Researcher: The target is a SKI/SNO/DAC domain-containing protein: MASPAALMPSAPLVQPPPIQTSNSPPPNTPQNNEVKMVEVRGAKLASFTVKDNELICLPQAFDLFLKHLVGGLHTVYTKLKRLQITPVVCNVEQVRILRGLGAIQPGVNRCKLISRRDFETLYNDCTNAR

The starting binder is a nanobody: EVQLVESGGGLVQPGRSLTLSCAASGFTVSDNLVGWYRQAPGKQRELVAAILLDITIYADSVKGRFTISRDNAKNSIYLQMNSLRPEDTALYYCARGPPFSGSLSDLVWGQGTQVTVSS

This is the structural model for those sequences.
Amino acid sequence: MASPAALMPSAPLVQPPPIQTSNSPPPNTPQNNEVKMVEVRGAKLASFTVKDNELICLPQAFDLFLKHLVGGLHTVYTKLKRLQITPVVCNVEQVRILRGLGAIQPGVNRCKLISRRDFETLYNDCTNAR
Amino acid sequence: EVQLVESGGGLVQPGRSLTLSCAASGFTVSDNLVGWYRQAPGKQRELVAAILLDITIYADSVKGRFTISRDNAKNSIYLQMNSLRPEDTALYYCARGPPFSGSLSDLVWGQGTQVTVSS
């Protein structure tokens, strides 16, 4: 917002209907932080539901399904960029939850989520690039 | 020595309830991730529910029907199973360790208690 601070209050007194970027972490709410276990391609993964979208843990999906197809997670992010897929950045509580459940390695402080649809697009790209 | 002892399994009719118990020794349930897993004949062992501090997680197939709980004074965890279905038939295990850490063989397991849901 190029406007002065008077157009956007410096404190959230009333939350207007937001126009949010897709790259912002989800708000830290109980609903967004409810972790679920879902089945993807025969394996169980951690997931969160954000704005009715089921989002799975991308590092977990990489370790389970992609690491034998591509050389590393750097390649995954390069492919996502080319495919015009923007993963969702976890909020702090979601990271803590995923780390505690073992879905991401100890000491990891940032994690990204991906929709099931976008994961399938990524998976197909990984298999076709062989 | 770390031990986990399950109890409370049995034969029940569909739609009924059952409570499983897991008594832990050699560690404190309040400081560890502990959960319930199940294995049906011919299937892989799968997570049913787990608890760590203020975090709980449930398999989608049991959410709303099963409740995991912890009693720190008794060093135990429980699984309240309501609205039981034949597909819940399995050997139920209590285990310590992160459910997504890669290999279930790295967890510390109990011996299991059989739950059979049949009319």

How does it sit?

Modeller: All structures and binding outcomes here are computed, not measured. Numbering is sequential along each chain, without an antibody scheme.

The binder's CDR3 loop sets P98, P99 and F100 against target L101, a helix residue also met by L33 of CDR1. In CDR2, L52 and I55 lie along that helix, while I57 reaches target V35, K36 and L101. In the framework, L47 meets target M37, and E46 and K63 form salt bridges with target K44 and E34, respectively.

Researcher: What does D54->M + T56->S do in the binder's CDR2?

Modeller: D54 only grazes target R96, and T56 target V35. The predicted effect is negative. No reliable pose emerges, and such light contacts don't explain the loss.

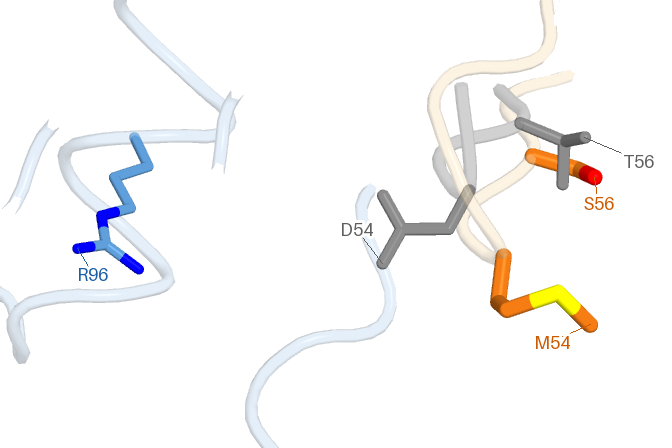
D54->M + T56->S near target R96, with old side chains gray, new ones orange and target residues blue. These views use one predicted model apiece and draw its polar contacts as dashes; the text counts only contacts that most of the models share.

Researcher: And I55->W + P99->A?

Modeller: I55 rests on target I97, and P99 on target L101. This step is expected to hurt greatly, and its pose is uncertain. Tryptophan may crowd the helix, or alanine may loosen CDR3.

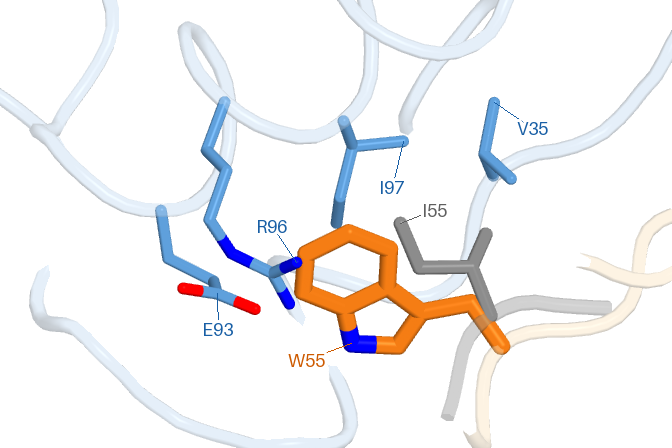
I55->W, laid onto the earlier pose, with target V35, E93, R96 and I97.

Researcher: What about Y58->L + P98->I?

Modeller: Y58, in CDR2, brushes target K36 and M37, while P98 leans on target L101. Predicted binding is sharply reduced, with no dependable pose. Losing proline's rigidity could matter, though either mutation may be responsible.

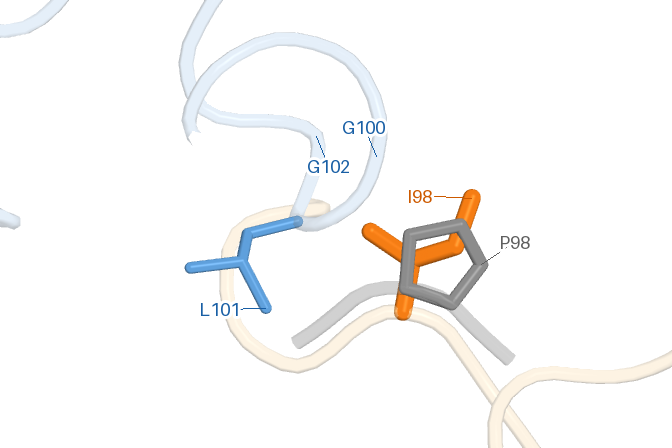
P98->I beside target G100, L101 and G102.

Researcher: How does F100->Y + S101->L fare?

Modeller: F100 nestles among target M37, K44, L45, A46, Q60, L101, G102 and A103, with a backbone-to-backbone hydrogen bond to that leucine. Binder S101 skims target L101 and G102. The pair is expected to reduce affinity greatly. Its placement is unresolved, but the added hydroxyl or the bulkier neighbour may fit this pocket poorly.

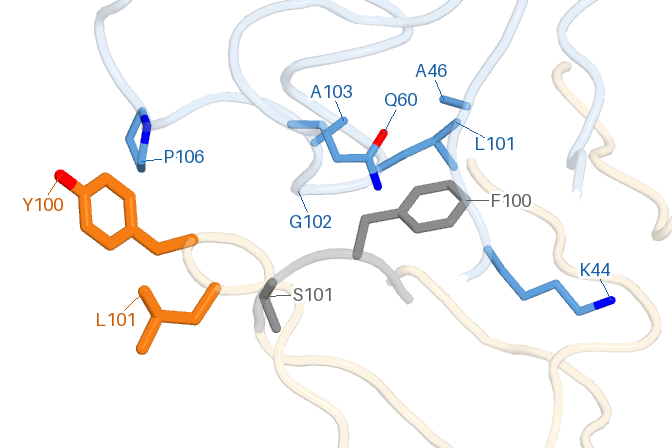
F100->Y + S101->L, laid onto the earlier pose, with target K44, A46, Q60 and L101.

Researcher: What happens with L33->P + I55->V?

Modeller: L33 contacts target L101, and I55 target I97. Predicted binding is greatly improved, making this the running best. P33 just grazes target G100, V55 keeps target I97, and binder E46 loses its salt bridge. Smaller side chains may let the helix settle better, or proline may stiffen CDR1; neither mutation can take sole credit.

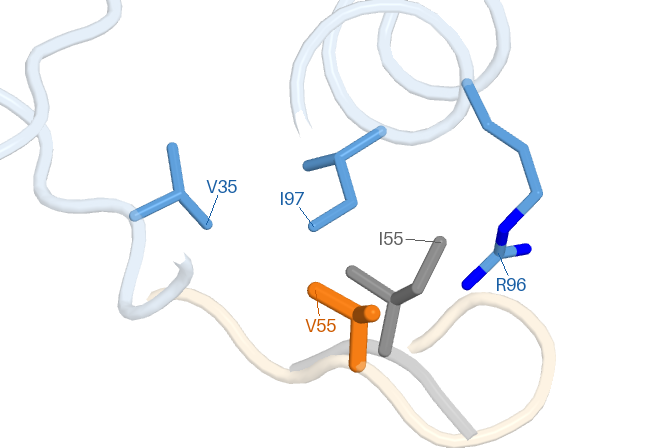
I55->V beside target V35, R96 and I97.

Researcher: On that background, what does F100->V do?

Modeller: F100 still fills the pocket between the target's strands and its L101. The predicted effect is strongly negative, leaving no trustworthy pose. Short, branched valine probably cannot fill the space the ring occupies.

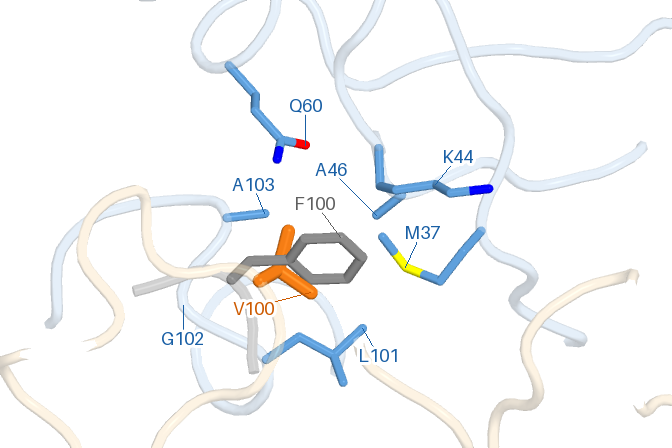
F100->V among target M37, K44, A46 and L101.

Researcher: And L52->V?

Modeller: L52 lies against target G100. The mutation is expected to help and joins the running best. V52 touches both target G100 and L101, and binder L53 now meets target R96, suggesting that CDR2 sits more snugly on the helix.

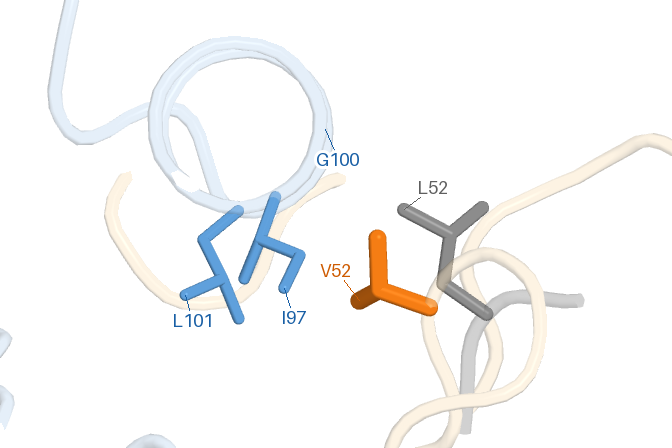
L52->V beside target I97, G100 and L101.

Researcher: What comes of A59->L + F100->Y?

Modeller: A59, in CDR2, lightly touches target M37, which also lines the pocket around binder F100. Predicted binding is reduced. L59 gains firmer contact with that methionine, while Y100 loses it but keeps the backbone hydrogen bond. Burying tyrosine's hydroxyl may be costly, though the leucine could also contribute.

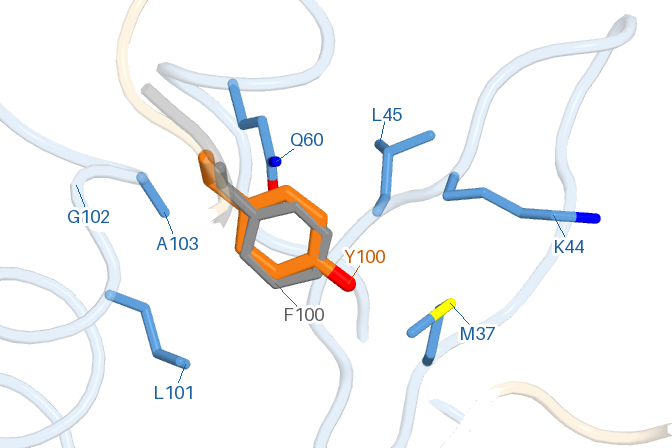
F100->Y among target M37, K44, L45 and L101.

Researcher: What about P98->L alone?

Modeller: P98 sits against target L101. The mutation is expected to hurt badly. Leucine keeps that contact, but binder I57 loses one that the running best makes with target M37. Proline probably supplies a loop shape that hydrophobic bulk cannot replace.

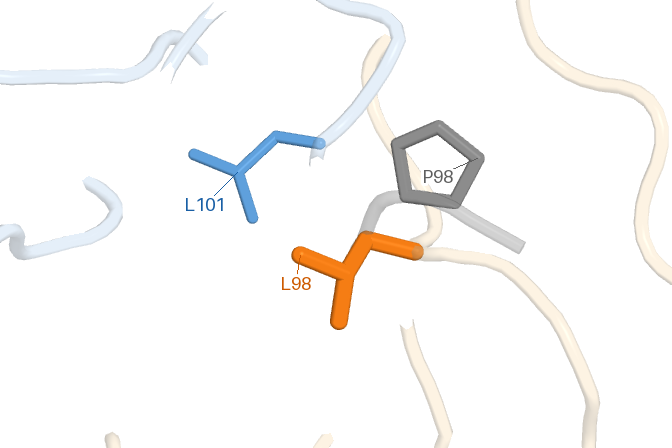
P98->L by target L101, with the old binder laid onto the new pose.

Researcher: How about V52->W + V55->A?

Modeller: V52 touches target G100 and L101, and V55 target V35 and I97. This step is expected to enhance affinity, so both mutations enter the running best. W52 covers target I97, G100 and L101 and hydrogen-bonds to the backbone of target R96. A55 keeps only target I97, and binder P33 settles onto target G100. Glycine has no side chain, so it plausibly leaves room on the helix for the flat indole ring.

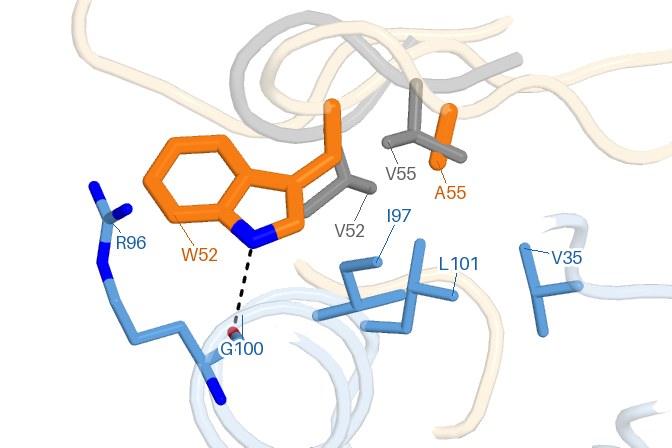
V52->W + V55->A with target V35, R96, I97, G100 and L101.

Researcher: And W52->Q + I57->M?

Modeller: W52 has those helix contacts, while I57 lies on target V35 and K36. The predicted effect is strongly negative. Q52 retains only target G100, which binder P33 loses, and M57 adds target M37. Binder K63 pairs with target E34 but nears the like-charged target K36. Losing the indole's packing and hydrogen bond is a likely cause, though not isolated.

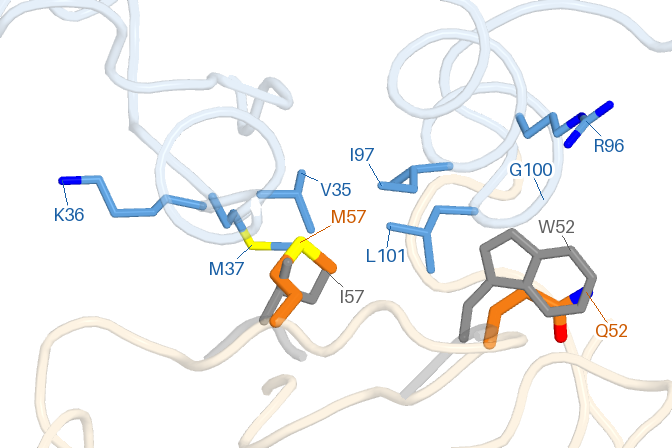
W52->Q + I57->M with target V35, K36, M37, R96 and G100.

Researcher: What does W52->D + F100->V do?

Modeller: W52 covers the target helix, and F100 fills the adjacent pocket. Predicted binding is greatly reduced, and no convincing pose remains. The valine is already unfavorable alone, so any added cost of a charge on the helix is unclear.

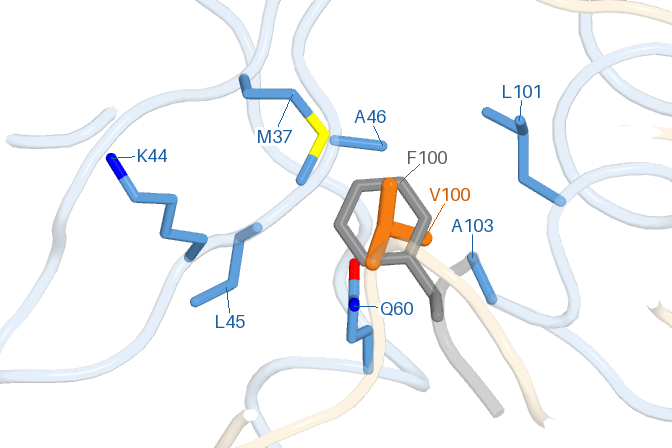
F100->V among target M37, K44, L45, A46 and L101.

Researcher: What about A55->V?

Modeller: A55 touches target I97. Predicted binding is essentially unchanged, so alanine stays. Valine regains target V35 without evident benefit, which points to W52 as the source of the gain from V52->W + V55->A.

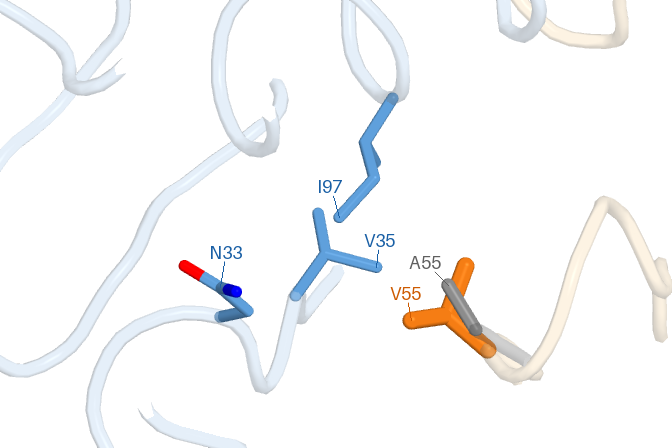
A55->V beside target N33, V35 and I97.

Researcher: How does P98->I + P99->M fare?

Modeller: Both prolines rest on target L101, and P98 also meets target G102. The pair is expected to reduce affinity sharply. I98 holds only the leucine, M99 scarcely reaches it, and binder F100 loses target G102. The prolines may shape the loop that presents F100.

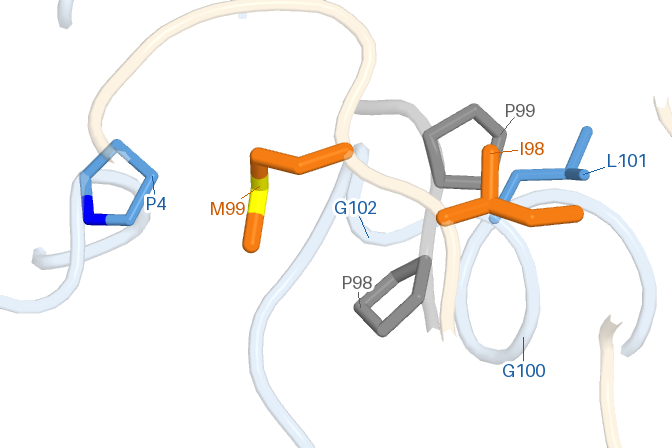
P98->I + P99->M with target G100, L101 and G102.

Researcher: And Y58->V + F100->Q?

Modeller: Y58 brushes target M37, and F100 occupies its pocket. This step is expected to hurt greatly. V58 makes no consistent contact. Q100 keeps the backbone hydrogen bond and adds one to the backbone of target K44, but packs against only target M37 and G102. Binder I57 gains target M37 as binder L47 loses it, and binder W52 loses target L101. A new polar bond seemingly cannot repay the lost aromatic packing, although V58 may share the blame.

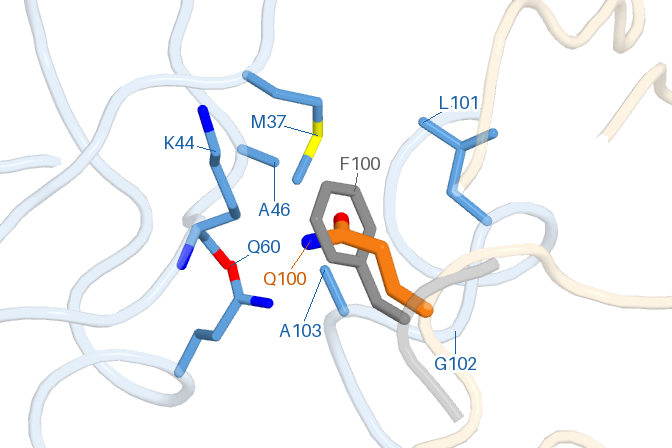
F100->Q among target M37, K44, L101 and G102.

Researcher: What happens with I57->E?

Modeller: I57 lies across target V35 and K36. The predicted effect is strongly negative, with no reliable placement. Despite the nearby lysine, glutamate probably sacrifices hydrophobic contact and pays to shed its water.

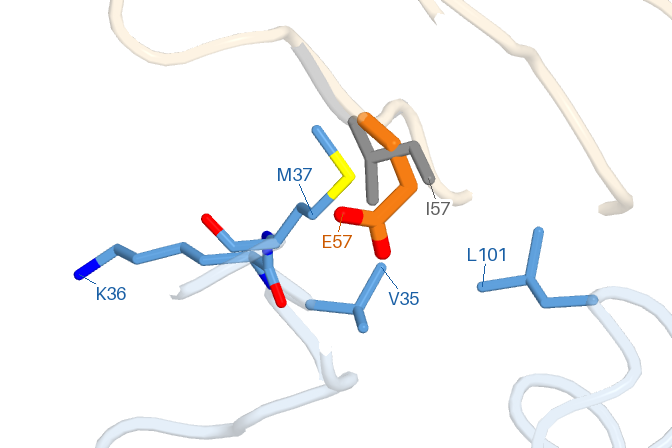
I57->E, laid onto the earlier pose, with target V35, K36, M37 and L101.

Researcher: And A55->V + P99->G?

Modeller: A55 meets target I97, and P99 target L101. Predicted binding is greatly reduced, and the pose is uncertain. Since A55->V alone is about neutral, glycine is the likely cause, perhaps by removing packing and making CDR3 floppy.

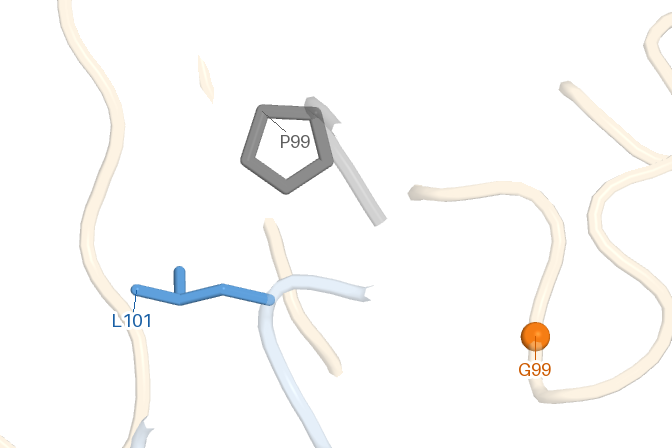
P99->G, laid onto the earlier pose, beside target L101.

Researcher: Which design ranks highest overall?

Modeller: The one carrying L33->P + L52->W + I55->A, with a confidently modelled interface and predicted binding greatly improved over the start: EVQLVESGGGLVQPGRSLTLSCAASGFTVSDNPVGWYRQAPGKQRELVAAIWLDATIYADSVKGRFTISRDNAKNSIYLQMNSLRPEDTALYYCARGPPFSGSLSDLVWGQGTQVTVSS

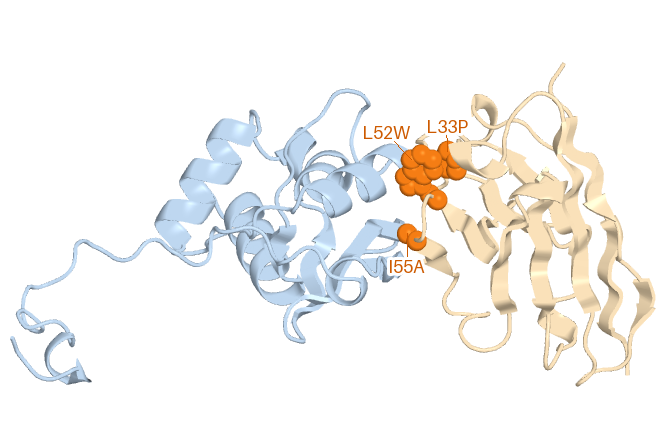
The whole final complex, target pale blue and binder pale orange, with side chains that differ from the start as orange spheres.

Researcher: What does this target want from a binder?

Modeller: The predictions favor two aromatic anchors: binder F100 in the pocket between target M37, K44 to A46 and L101 to A103, and binder W52 over target G100, hydrogen-bonded to the backbone of target R96. They also favor prolines at binder 98 and 99 against target L101, and a hydrophobic side chain such as isoleucine at 57 against target V35 and K36. Alanine and valine serve about equally at binder 55, while binder P33, L47 and L53 complete the interface.

They disfavor valine at binder 100, a negative charge at 57 and replacing either CDR3 proline. Polar side chains at 52 or 100 and a bulky one at 55 also look unfavorable, though that evidence comes only from paired mutations.